The target is S-adenosylmethionine decarboxylase from Archaea.

Target sequence: MYFQTVILYCQVNEIPTPQEAESLLLQISERLSLIAIAPPEVFIYPHPERAYLIILPIGQSHLSFETWPETRTIRILIDSCKEIDVSILKEEIVKYFSTQTLKIEEMVTRWP

Starting nanobody, numbered sequentially along the chain: EVQLVESGGGLVQAGGSLRLSCVASGIIVSGVIMAWYRQPPGNERDWVATIQSDGTLYADSVKGRFTVSRDNAKNTLYLQMNSLEPEDTATYYCWDITNKIWGQGTLVTVSS

The two are predicted to dock like this:
Amino acid sequence: MYFQTVILYCQVNEIPTPQEAESLLLQISERLSLIAIAPPEVFIYPHPERAYLIILPIGQSHLSFETWPETRTIRILIDSCKEIDVSILKEEIVKYFSTQTLKIEEMVTRWP
Amino acid sequence: EVQLVESGGGLVQAGGSLRLSCVASGIIVSGVIMAWYRQPPGNERDWVATIQSDGTLYADSVKGRFTVSRDNAKNTLYLQMNSLEPEDTATYYCWDITNKIWGQGTLVTVSS
């Protein structure tokens, strides 16, 4: 069984609204051929104020989008049973945020 | 204003076929992520299928029996249901995942 986890950290000039982040997550999932099975769901954190988590269920796992307003940081996690083209993810983020301050970590595991 | 209207439900004997339609207004069905869900009587809503620009995905319980498609000229989403089983009895909903819009549903009853 193939499993891949991709985590992207990005420092941005302005944290997107939850609605903007939902649209971006759907766009990313579509570009990666990860098929959504339900709409994204937004959870507002009690602190720091205006921090949020978005979860997007896909056919074989999920994507998430988290924000840290105090450091203008976003974190995107993609968990998948299908191969993820990380260059597409990077392209979408660099294009959307006009940023070069990012870090991508990737784990691939075959189980058993 | 976005509106989704399902039709084509009804009573059918096991082994039979039905085609459900979902007519959209206020959106272009090819420009959004569309899905079919169903809610069996007394049970939770279940995902059935998703269609997006570059792919489709089906729940295992319907794979090989159901086909989702679009007619862009009519702005309509279809669900072709073949080899129907009593367990397929449910209210079927089309869903615009992108804009989080449900239709009102159409009832399908499969008798043994």

Every structure and binding outcome here is a computer prediction, and none has been measured in the lab.

Say we engineer T50D+D54G into the binder. Is the prediction a gain, a loss, or no real change in binding?

Result: A loss. Both mutations are in CDR2, where T50 rests against target I35 and hydrogen-bonds to the backbone of target A36, while D54 hydrogen-bonds to target S33. The mutant cannot be placed reliably on the target. A charge beside greasy I35 may be costly, but so may removing the D54 side chain.

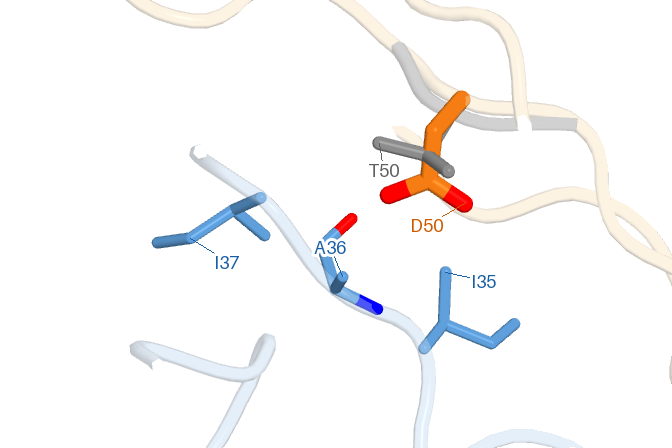
T50D laid onto the earlier pose by target I35, A36 and I37, with the old side chain gray, the new one orange and target residues blue. The close-ups each come from a single predicted structure, whose polar contacts are dashed; the text counts only contacts that most of the models share.

Would G55P+I97F disrupt predicted binding?

Result: Yes, it is disrupted. In the baseline, CDR2's G55 only grazes target I35, while CDR3's I97 lies along the target loop from A36 to P39. The mutant finds no convincing fit. Proline restricts the backbone and phenylalanine needs extra room, so either could be responsible.

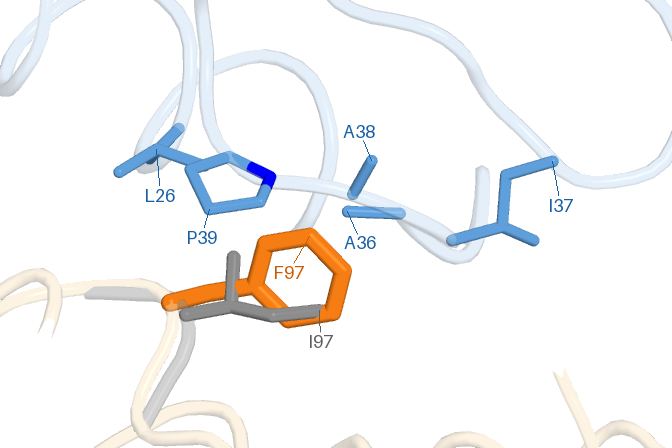
I97F overlaid on the earlier pose, with target L26 and A36 to P39.

T50M+I97W: keep or toss, going by predicted binding?

Result: Toss; binding worsens. Both side chains grow where the originals already touch the target's I35 to P39 stretch, and the binding mode becomes uncertain. Crowding is a plausible cause.

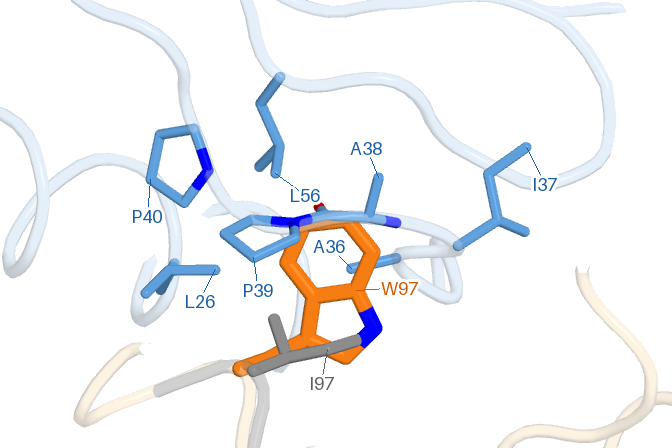
I97W overlaid on the earlier pose, with target L26, A36 to P40 and L56.

Rate T50L: is it predicted to help, hurt, or be neutral?

Result: It hurts, leaving no dependable pose. Leucine might seem a natural partner for target I35, but it is bigger than threonine and has no hydroxyl to offer the target's A36 backbone. Along with the aspartate and methionine mutants, this suggests that position 50 needs a small hydrogen-bonding side chain.

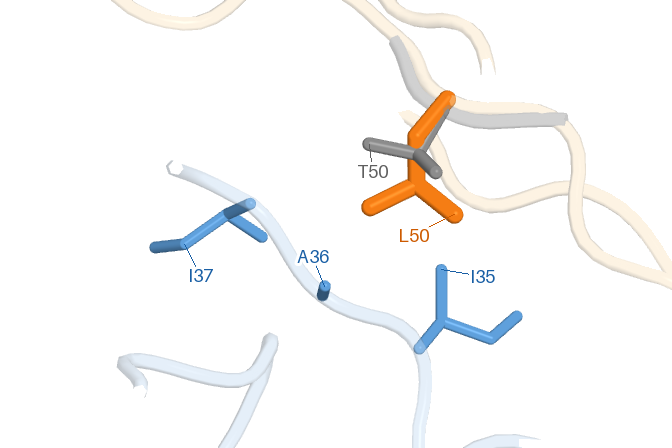
T50L overlaid on the earlier pose, with target I35, A36 and I37.

If the binder carried I97V+K100E, would we expect it to hold the target more firmly?

Result: No, less firmly. K100, in CDR3, forms a salt bridge with target E22, leans on target P39 and P40, and hydrogen-bonds to the P40 backbone. Glutamate would turn that attraction into repulsion, while valine offers less surface at 97. Either may explain why no clear pose emerges.

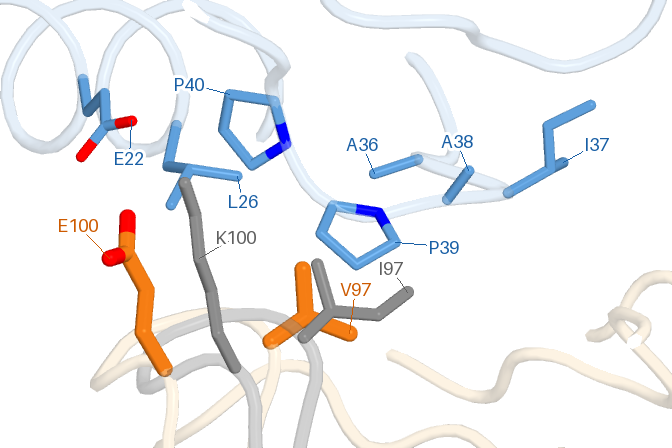
I97V+K100E, with target E22, L26 and A36 to P40.

Suppose we make S53G. Does predicted binding rise, fall, or stay put?

Result: It rises, and this mutant becomes the baseline. Serine's hydrogen bond to target E30 goes, with glycine just brushing that residue, and binder D54 loses its bond to target S33. However, binder Q52 gains a hydrogen bond to the target's A36 backbone. Glycine's flexibility may let CDR2 settle into a better position.

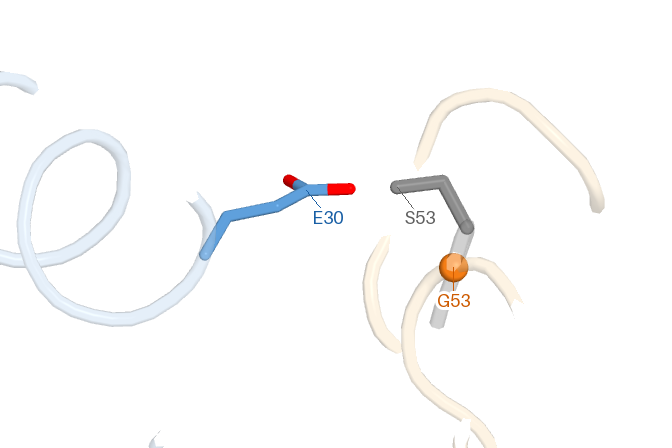
S53G beside target E30.

Is I97F+T98N predicted to disrupt binding?

Result: Yes, severely. I97 covers the target's A36 to P39 loop, and its CDR3 neighbor T98 skims target L26. With both replaced, the binder has no trustworthy pose. Phenylalanine has now featured in two setbacks, though never alone, and may lack room in these surroundings.

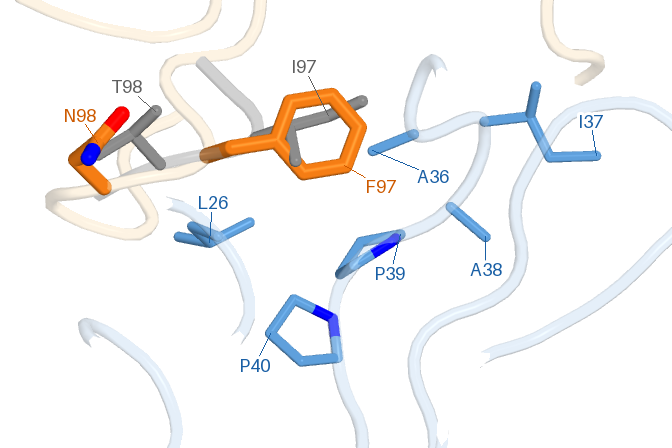
I97F+T98N, with target L26 and A36 to P40.

W95V+I97L: keep or toss?

Result: Keep; predicted binding improves, giving a new baseline. W95, in CDR3, sits against target P39, whereas valine makes no lasting contact with the target. Leucine at 97 covers the same A36 to P39 stretch as isoleucine. The contacts alone don't explain the gain, though removing a bulky ring may let CDR3 sit more comfortably.

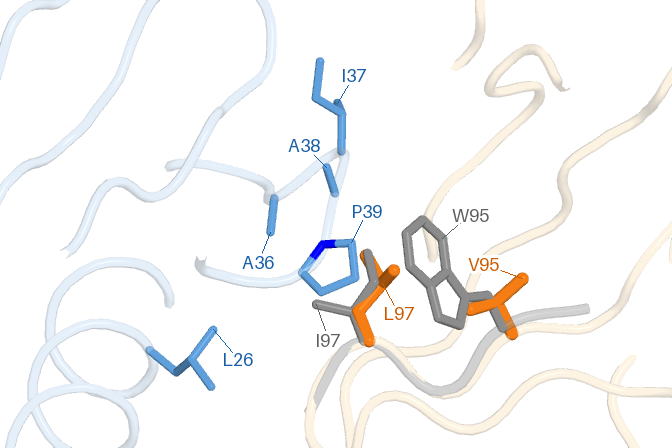
W95V+I97L, with target L26 and A36 to P39.

How does K100Y rate for predicted binding: helpful, harmful, or neutral?

Result: Very harmful, with no credible pose left. Tyrosine could in principle stack against target P39 and P40, but it cannot replace lysine's salt bridge to target E22. This single mutation suggests that lysine's charge, its slim shape, or both matter greatly.

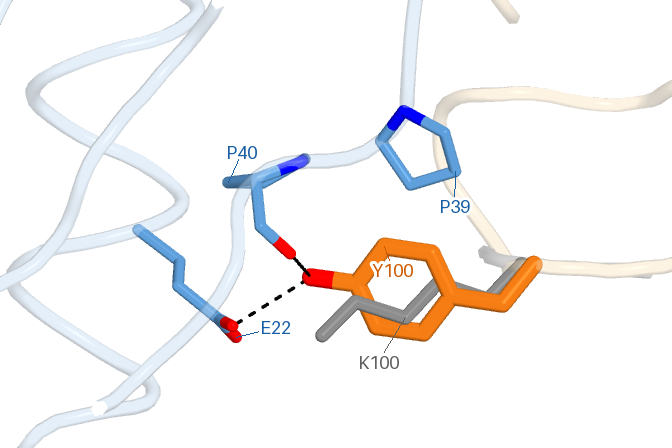
K100Y, with target E22, P39 and P40.

Would a binder with G55Y+K100R be expected to grip more firmly?

Result: No, far less firmly, and its placement is unresolved. Arginine keeps the positive charge, but its broad tip may not suit the spot between target E22 and P40. Alternatively, a tyrosine in place of the glycine near target I35 may distort CDR2. We can't separate the two.

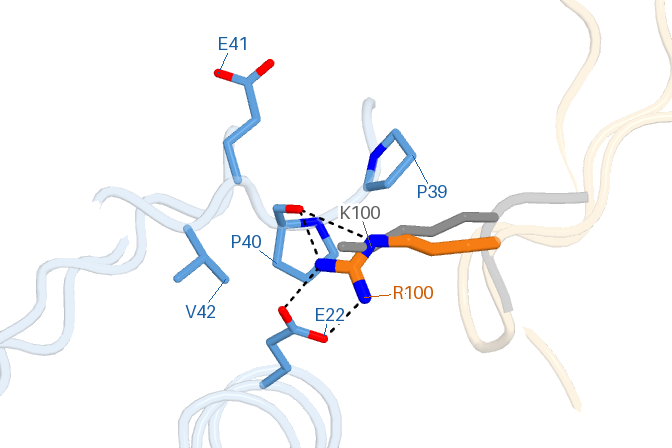
K100R, with target E22 and P39 to V42.

Say we introduce G55F+L97S. Predicted gain, loss, or no real change?

Result: A large loss, with no well-defined complex. Serine strips away the hydrophobic surface that L97 lays against target A36 to P39, and phenylalanine adds bulk near target I35. Every replacement of G55 has fared badly, but always in company, so its role remains unproven.

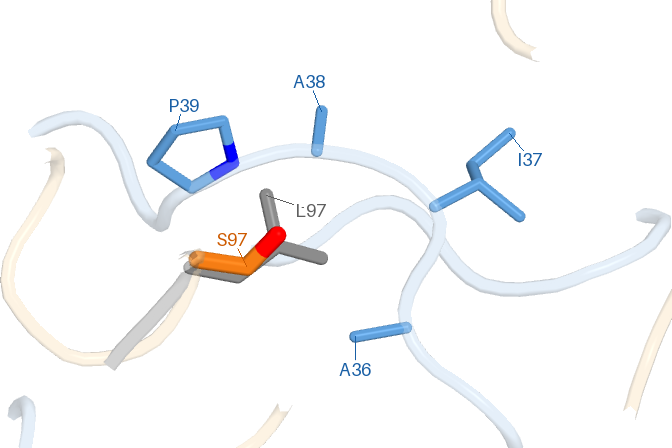
L97S overlaid on the earlier pose, with target A36 to P39.

Would L97F+T98N disrupt binding in the prediction?

Result: No, it enhances binding and becomes the baseline. F97 covers target A36 to P39, and N98 makes fuller contact with target L26 than threonine did. The gain comes despite binder I33 losing touch with target A36, and binder K100 with target P39.

This same F97 and N98 pair did very badly earlier, and the only difference between the two mutants is valine instead of tryptophan at 95. The smaller residue probably makes room for the phenylalanine ring.

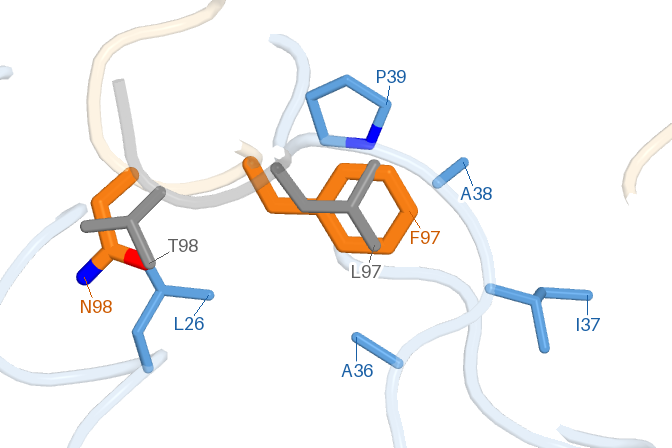
L97F+T98N, with target L26 and A36 to P39.

L57I+F97L: keep or toss, on predicted binding?

Result: Toss; binding is much worse. In CDR2, isoleucine at 57 touches target I35 just as leucine did. Leucine at 97 still meets target A36, A38 and P39 but misses I37, while binder K100 regains target P39. Thinner coverage of the loop may contribute, but leucine served well at 97 before, so the changed branching at 57 could matter too.

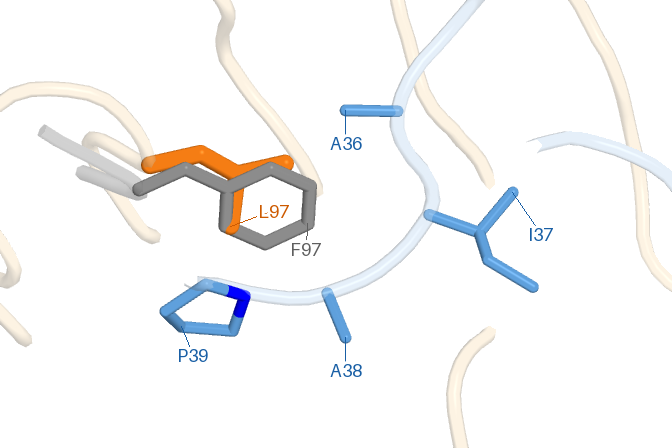
F97L, with target A36 to P39.

Rate T56F: do we predict that it helps, hurts, or is neutral?

Result: Neutral, so the baseline stays. Threonine and phenylalanine alike only graze target I35. This CDR2 position seems to lie at the rim of the interface, where a ring is tolerated but finds little to hold.

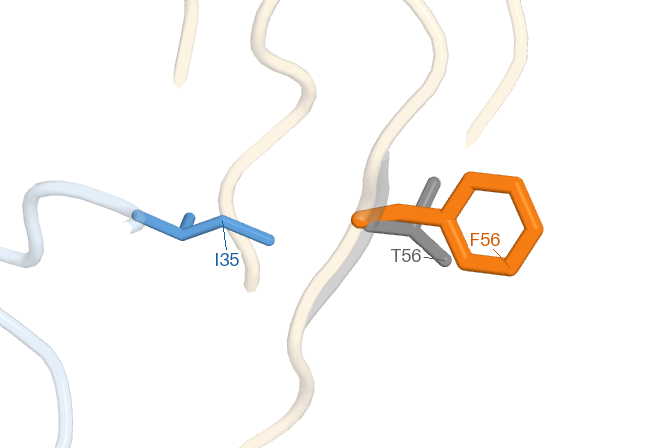
T56F beside target I35.

With Q52L+F97W, would the modelled binder hold on more firmly?

Result: No, far less firmly, and no reliable pose remains. In the baseline, Q52 hydrogen-bonds to target S29 and the backbones of target L34 and A36, while nestling against target E30 and I35. Leucine's side chain can make none of those bonds. Tryptophan may also be too large for 97, so the blame could be shared.

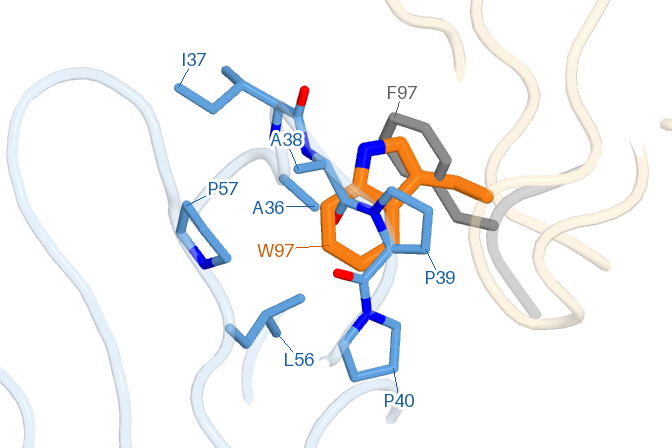
F97W overlaid on the earlier pose, with target A36 to P40, L56 and P57.

Suppose we build in I33A+T50S. Is predicted binding better, worse, or unchanged?

Result: Better, and both mutations join the baseline. Shrinking CDR1's I33 to alanine leaves only a faint contact with target L26. Serine at 50 gives up packing against target I35 but keeps the hydrogen bond to the target's A36 backbone, fitting the idea that the hydroxyl is what counts. Binder Q52 trades its backbone bond with target L34 for one with target L26. The smaller side chains may allow a snugger fit, though neither can be credited alone.

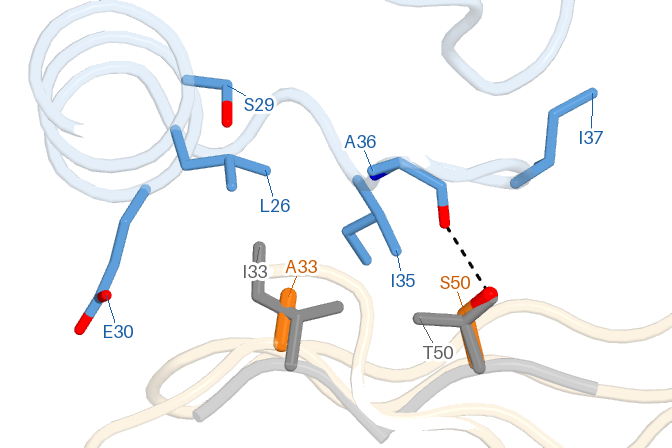
I33A+T50S, with target L26, S29, E30, I35, A36 and I37.

Is F97Y expected to disrupt binding?

Result: Yes, binding weakens, and the baseline stands. Tyrosine keeps phenylalanine's contacts with target A36 to P39, reaches target L26, and adds hydrogen bonds to the backbones of target I37 and A38. Those extra contacts don't explain a loss. Perhaps burying the hydroxyl costs more than its bonds repay.

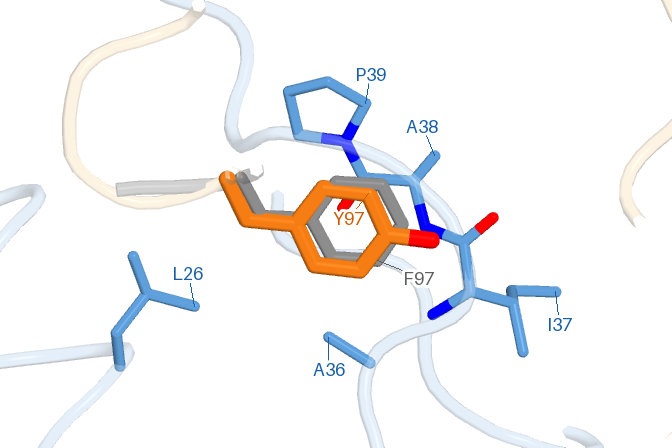
F97Y, with target L26 and A36 to P39.

The best design overall carries I33A+T50S+S53G+W95V+I97F+T98N. It is predicted to bind far better than the starting nanobody, with a confidently modelled interface.

Final sequence: EVQLVESGGGLVQAGGSLRLSCVASGIIVSGVAMAWYRQPPGNERDWVASIQGDGTLYADSVKGRFTVSRDNAKNTLYLQMNSLEPEDTATYYCVDFNNKIWGQGTLVTVSS

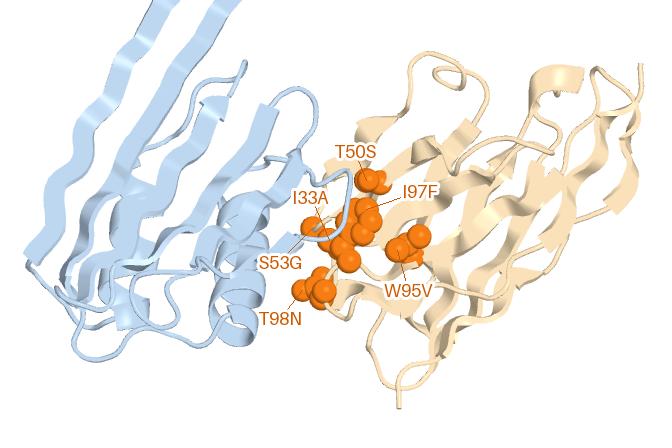
The final complex, with the target pale blue, the binder pale orange and side chains that differ from the start as orange spheres.

So what does this target want? The predictions favor a binder that follows its I35 to P40 loop, covering the hydrophobic side chains and hydrogen-bonding to the backbone. On the binder, phenylalanine at 97 supplies the central packing, provided that 95 is small, like valine. Framework W47 rests on target I37, framework Y37 bonds to that residue's backbone, and L57 meets target I35.

The favored polar anchors are a small hydroxyl side chain at 50 for the target's A36 backbone, glutamine at 52 to link that loop with the helix around target S29, and lysine at 100 for target E22 and P40. N98 adds contact with target L26, while glycine at 53 and alanine at 33 appear to leave useful room.

The predictions argue against larger or charged residues at 50, replacing K100, tyrosine or tryptophan at 97, and pairing F97 with W95. G55 and Q52 are safest left alone, although neither was mutated by itself. Against this surface, modelled binding often improves when a side chain gets smaller, even at the price of a contact.